The target is a DUF1643 domain-containing protein from Burkholderiaceae.

Target sequence: MKRLITQALDGEAGCILSDCEQYRYRLWREWDRSAPGLGFIMLNPSSADHQVNDPTITRCLQRALAGKYGRLEVVNLFPLRSTDPDGLLTHPAPLGDRPDRNECAIMDALDRCSLVICAWGAHKAAPARAAEVLRIVRMCGRGNLLYHLGLNKDGSPKHPLYIAKTKRPEPFTSIPVTQVNREYAPHR

Starting nanobody, numbered sequentially along the chain: EVQLVESGGGLVQPGGSLTLSCAASGSHSGIISMAWYRQAPGKKRELVAGIFSLGYKVYMDSVKGRFTISRDNAKNSVYLQMNSLRAEDTAVYYCAALARVAEYDIYEYWGQGTLVTVSS

Every structure here is predicted, and each effect on binding is a computational judgment of that modelled interface, not a measurement.

## Mutant 1: Tyr56 and Glu108

The first mutant changes the binder's tyrosine 56 to phenylalanine and glutamate 108 to lysine. Tyr56, in CDR2, rests against target Cys104, Met107 and Asp108 and hydrogen bonds to Asp111. Glu108, in CDR3, forms a salt bridge with target Arg135 and a backbone hydrogen bond with Tyr184.

Predicted affinity falls sharply, so the starting nanobody remains the working design. The mutant cannot be placed reliably on the target. Losing the hydroxyl that reaches Asp111 could matter, as could putting a positive charge beside Arg135.

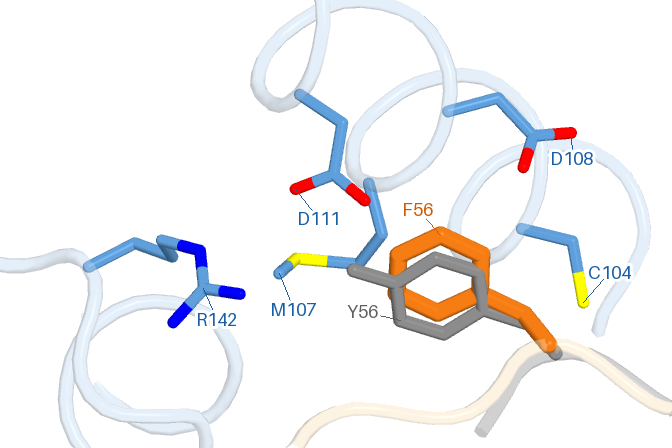
Tyrosine 56 to phenylalanine, with the old side chain gray, the new one orange, and target residues including Met107 and Asp111 blue. These views use one predicted model apiece and draw its polar contacts as dashes; some don't hold up in repeat predictions, and the text doesn't count them.

## Mutant 2: Ser53

In CDR2, serine 53 to arginine replaces a small residue that hydrogen bonds to target Asp100.

Computed binding holds steady, and serine stays. The arginine makes a salt bridge with Asp100, but binder Leu54 loses its backbone hydrogen bond to that residue, suggesting an even trade.

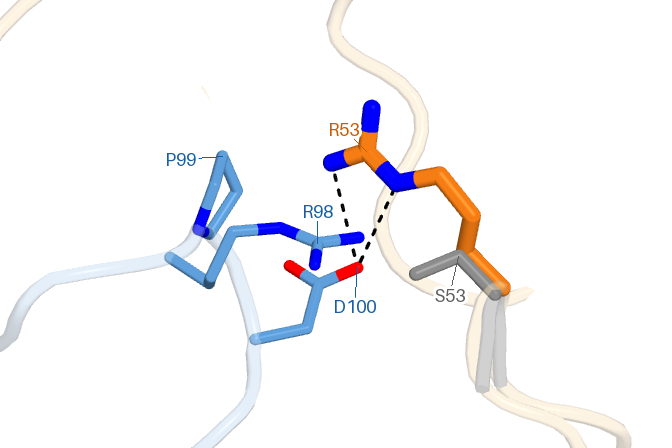
Serine 53 to arginine, beside target Arg98, Pro99 and Asp100.

## Mutant 3: Leu54 and Ile106

This mutant pairs leucine 54 to glutamine in CDR2 with isoleucine 106 to valine in CDR3. Leu54 touches target Asp100 and Arg101, while Ile106 meets target Glu132 and makes a backbone hydrogen bond to Arg135.

The pair is expected to enhance affinity, and both mutations enter the working design. Gln54 hydrogen bonds to the backbone of target Pro99, and Val106 lies against target Glu132 and Asn181. Elsewhere, binder Ile32, Tyr37 and Leu98 gain contacts. Glutamine may suit this polar loop better than leucine, though neither mutation is tested alone.

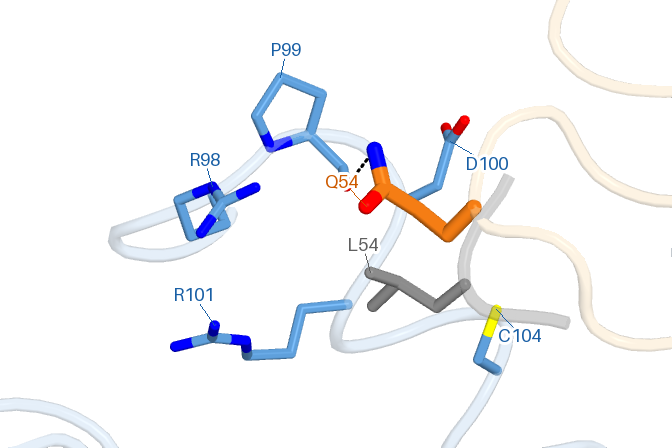
Leucine 54 to glutamine, near target Pro99, Asp100 and Arg101.

## Mutant 4: Ile32

Isoleucine 32 to leucine alters a CDR1 side chain that touches target Asp100 and Ile136.

The result is a large predicted loss, and Ile32 is retained. No dependable complex emerges to explain it. Because the two residues are isomers, shape is a plausible cause: isoleucine branches closer to the backbone, which may help position the loop.

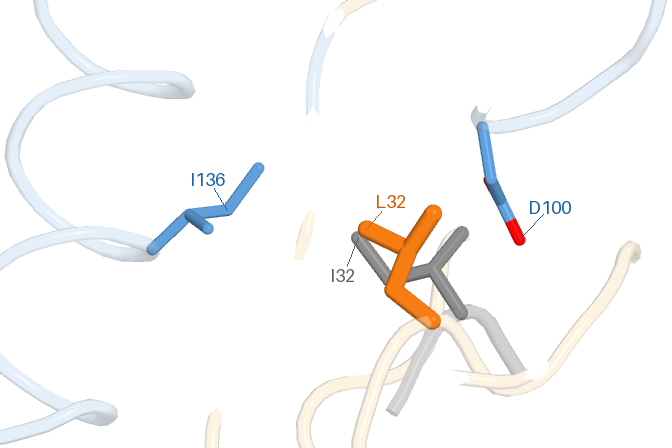
Isoleucine 32 to leucine, with target Asp100 and Ile136.

## Mutant 5: Tyr56

Tyrosine 56 to arginine replaces the CDR2 ring that lies across target Cys104, Met107 and Asp108 and hydrogen bonds to Asp111.

Computed binding goes down steeply, so tyrosine stays. The mutant's placement is uncertain. Although arginine could in principle pair with the nearby aspartates, its flexible, charged chain is probably a poor substitute for a ring over cysteine and methionine.

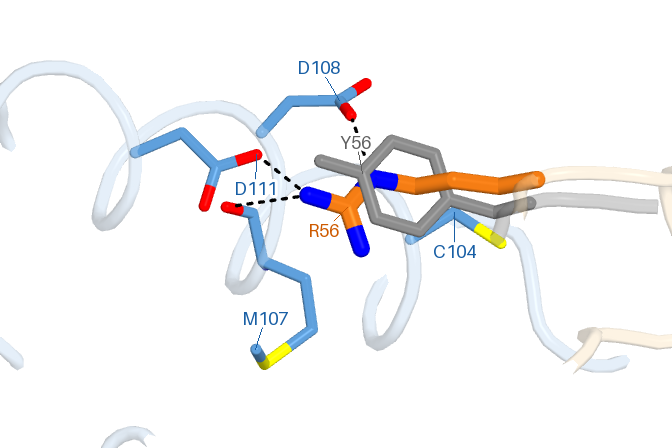
Tyrosine 56 to arginine, facing target Cys104, Met107, Asp108 and Asp111.

## Mutant 6: Val106 and Tyr109

Two CDR3 mutations come together: valine 106 to asparagine and tyrosine 109 to isoleucine. Val106 contacts target Glu132 and Asn181, and Tyr109 leans on target Tyr184.

The combination is expected to hurt badly and is set aside. With no trustworthy bound structure, the cause is open. It could be the polar group at 106, the missing aromatic ring at 109, or both.

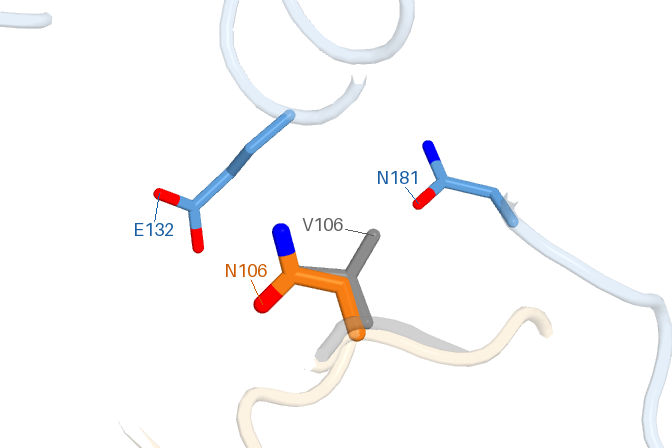
Valine 106 to asparagine, overlaid on the working design's pose near target Glu132 and Asn181.

## Mutant 7: Ser33

Serine 33 to valine changes a CDR1 residue that has no consistent contact with the target.

Predicted affinity rises strongly, and Val33 joins the working design. It sits against target Met139, as binder Ala96 now does too. Binder Tyr37 gains a hydrogen bond to the backbone of target Arg138, and binder Arg100 a salt bridge with target Asp100. Valine probably fills a nonpolar gap beside the methionine, helping the surrounding interface settle.

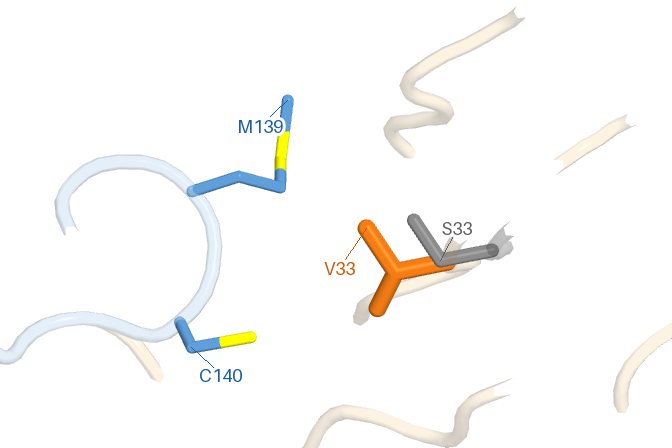
Serine 33 to valine, next to target Met139 and Cys140.

## Mutant 8: Tyr104 and Glu108

This CDR3 mutant combines tyrosine 104 to lysine with glutamate 108 to tryptophan. Tyr104 nestles against target Leu95, Ala128 and Arg129, while Glu108 pairs with target Arg135 and touches Met139.

Computed binding drops heavily, and neither mutation is kept. The complex is too uncertain to read. Lysine may be repelled by Arg129, and tryptophan adds bulk while removing a salt bridge, but their effects cannot be separated.

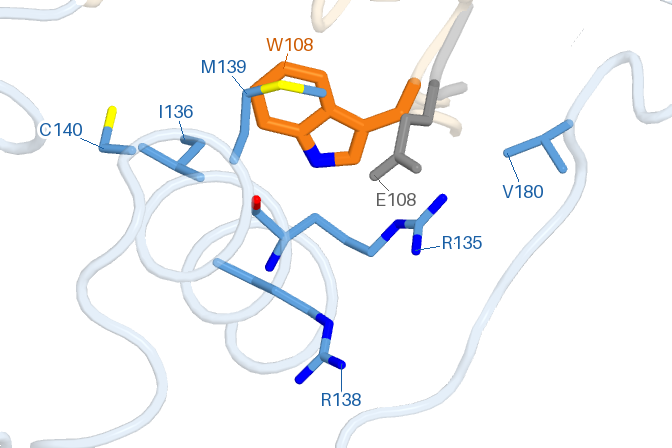
Glutamate 108 to tryptophan, overlaid on the working design's pose near target Arg135, Arg138 and Met139.

## Mutant 9: Tyr107

Tyrosine 107 to arginine swaps a CDR3 residue with no stable target partner in the working design.

Predicted affinity is essentially unchanged, so Tyr107 remains. The arginine reaches target Arg182, but contact between two positive side chains probably offers little net benefit.

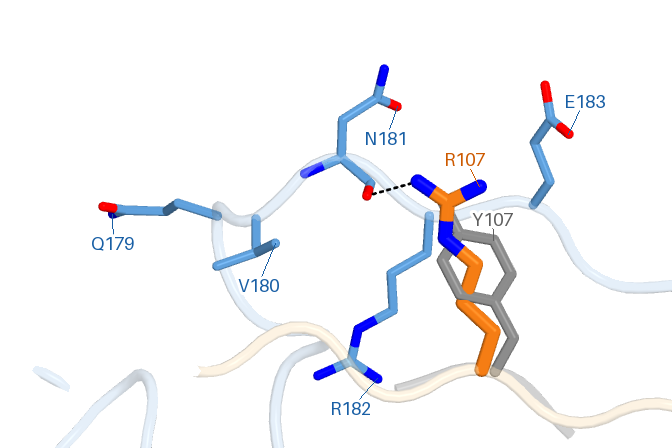
Tyrosine 107 to arginine, alongside target Gln179 through Glu183.

## Mutant 10: Gln54 and Arg100

Here glutamine 54 to asparagine in CDR2 accompanies arginine 100 to tyrosine in CDR3. Gln54 hydrogen bonds to the backbone of target Pro99. Arg100 forms salt bridges with target Asp100, Glu103 and Glu132.

Together they bring a large predicted loss, leaving the working design as it is. No reliable binding arrangement is found. Taking a positive charge out of an acidic cluster is a likely cause, although the shorter reach of asparagine may contribute.

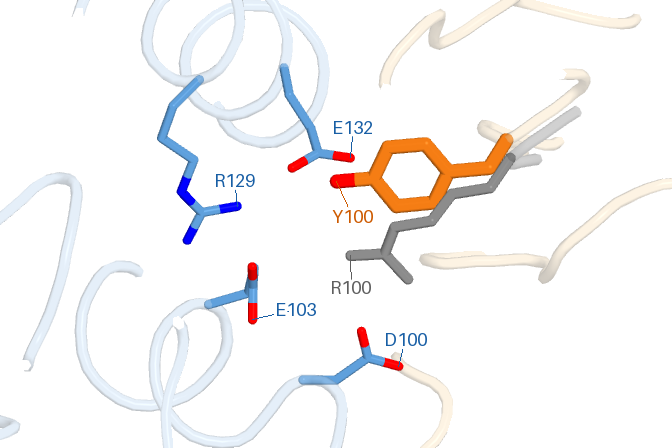
Arginine 100 to tyrosine, overlaid on the working design's pose among target Asp100, Glu103, Arg129 and Glu132.

## Mutant 11: Tyr59

Tyrosine 59 to phenylalanine removes the hydroxyl from a CDR2 residue that only grazes target Arg142.

The mutation is expected neither to help nor to hurt, and it is not carried forward. Phenylalanine brushes Arg142 just as lightly, so the hydroxyl appears to add little.

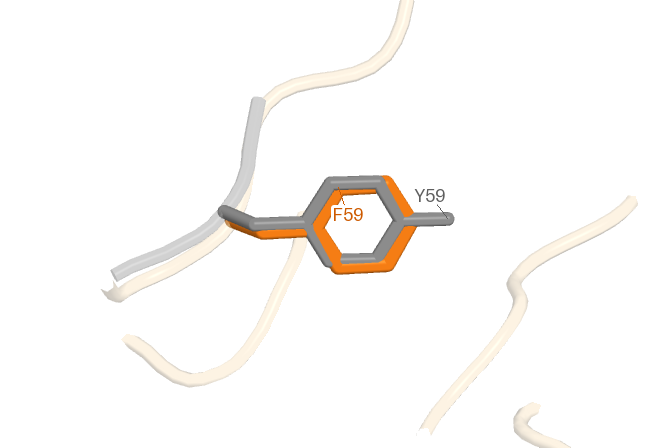
Tyrosine 59 to phenylalanine, with no target residue close enough to draw.

## Mutant 12: Glu108

Glutamate 108 to aspartate shortens the CDR3 acid that pairs with target Arg135 and touches Met139.

Computed binding stays level, and the working design keeps glutamate. Aspartate gives up the Met139 contact but preserves the salt bridge, suggesting that charge matters more than length here.

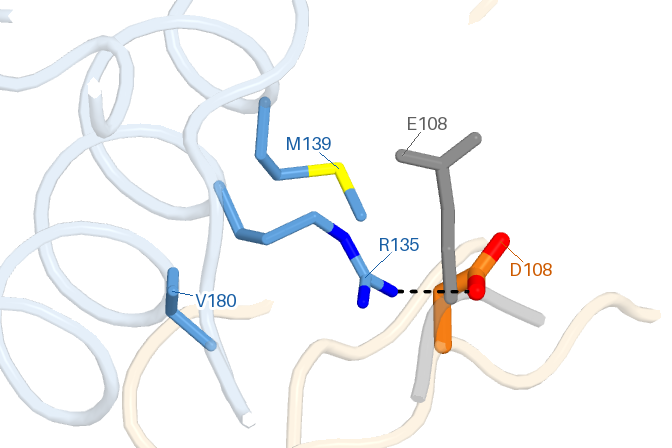
Glutamate 108 to aspartate, with target Arg135, Met139 and Val180.

## Mutant 13: Tyr59

Tyrosine 59 to tryptophan puts a larger ring at the CDR2 position that skims target Arg142.

There is no clear predicted gain or loss, and tyrosine stays. A backbone hydrogen bond to Arg142 appears, but the position seems too peripheral for the choice of ring to matter.

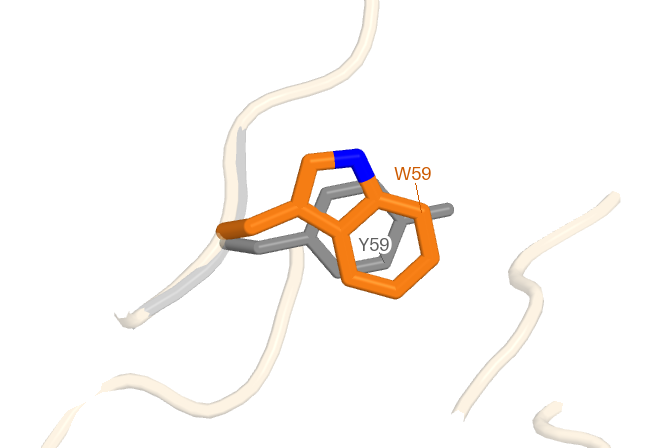
Tyrosine 59 to tryptophan, with no target residue near enough to show.

## Mutant 14: Tyr107

Tyrosine 107 to threonine trades a CDR3 ring that lacks lasting target contacts for a small polar side chain.

Predicted affinity hardly moves, and the mutation is left out. Threonine finds no regular partner either, and binder Tyr37 loses its hydrogen bond to target Arg138. Neither that bond nor the ring at 107 looks essential.

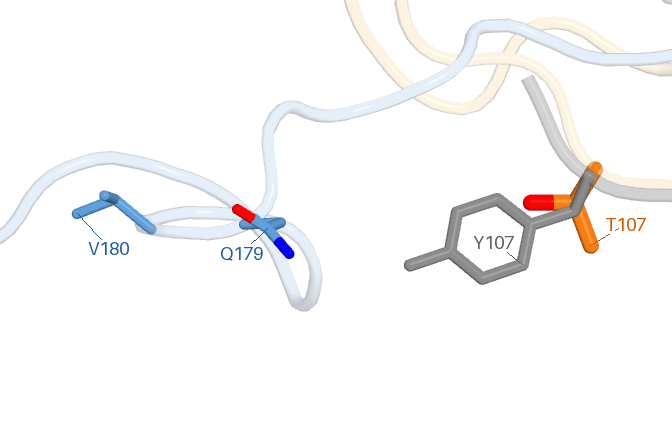
Tyrosine 107 to threonine, near target Gln179 and Val180.

## Mutant 15: Tyr56

Tyrosine 56 to proline changes the CDR2 residue that spans target Cys104, Met107 and Asp108 and bonds to Asp111.

This is expected to reduce affinity, so Tyr56 is kept. Proline touches only Cys104. It probably covers too little of the target helix, and it has no hydroxyl to offer Asp111.

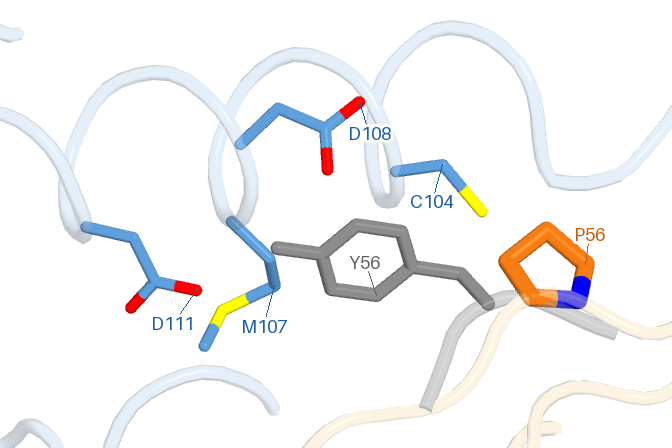
Tyrosine 56 to proline, opposite target Cys104, Met107, Asp108 and Asp111.

## Mutant 16: Phe52

Phenylalanine 52 to leucine puts a smaller hydrophobic residue in CDR2, where the ring contacts target Cys104, Met107, Ile136 and Cys140.

Computed binding goes up, and Leu52 enters the working design. Leucine touches target Glu103 and Cys104. Around it, binder Ile32 reaches target Glu132, binder Val33 reaches target Ile136, and binder Gln54 exchanges its hydrogen bond to target Pro99 for contact with Cys104. Some framework contacts are lost, but the smaller side chain may let CDR1 and CDR2 sit closer to the helices.

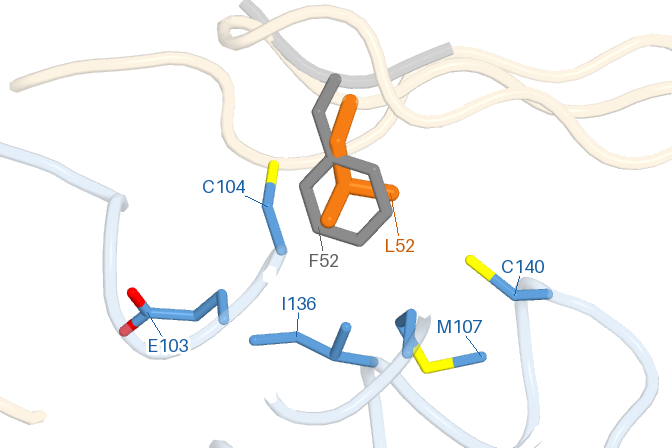
Phenylalanine 52 to leucine, among target Glu103, Cys104, Met107, Ile136 and Cys140.

## What this target wants from a binder

The best design in the series carries serine 33 to valine, phenylalanine 52 to leucine, leucine 54 to glutamine and isoleucine 106 to valine. It shows a large predicted gain over the start, and its interface is modelled with confidence.

Final sequence: EVQLVESGGGLVQPGGSLTLSCAASGSHSGIIVMAWYRQAPGKKRELVAGILSQGYKVYMDSVKGRFTISRDNAKNSVYLQMNSLRAEDTAVYYCAALARVAEYDVYEYWGQGTLVTVSS

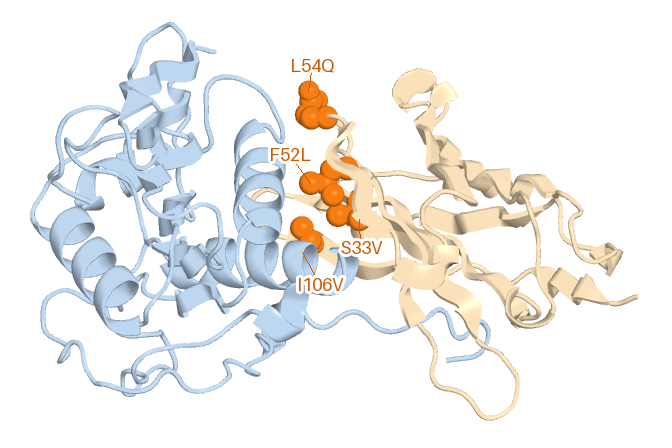
The whole final complex, with the target pale blue, the binder pale orange, and side chains that differ from the start as orange spheres.

The predictions favor compact hydrophobic side chains against the target's helices. Binder Val33 covers target Ile136, Met139 and Cys140, and leucine fares better than phenylalanine at binder position 52. Shape seems to count too, since leucine cannot stand in for binder Ile32. At binder position 56 they favor tyrosine, with its ring on target Met107 and its hydroxyl at Asp111, over arginine or proline.

In CDR3, the favored designs match charges: binder Arg100 sits among target Asp100, Glu103 and Glu132, and either acid at binder position 108 pairs with target Arg135. They also keep binder Tyr104 against target Leu95 and binder Tyr109 against target Tyr184. The support for Arg100 and these two tyrosines comes from paired mutations, as does that for binder Gln54 and Val106, so their individual weights are uncertain.

Binder positions 59 and 107 tolerate the substitutions tried, without predicted benefit. What the predictions discourage is removing the aromatic rings at binder positions 56, 104 and 109, or neutralizing or reversing the matched charges.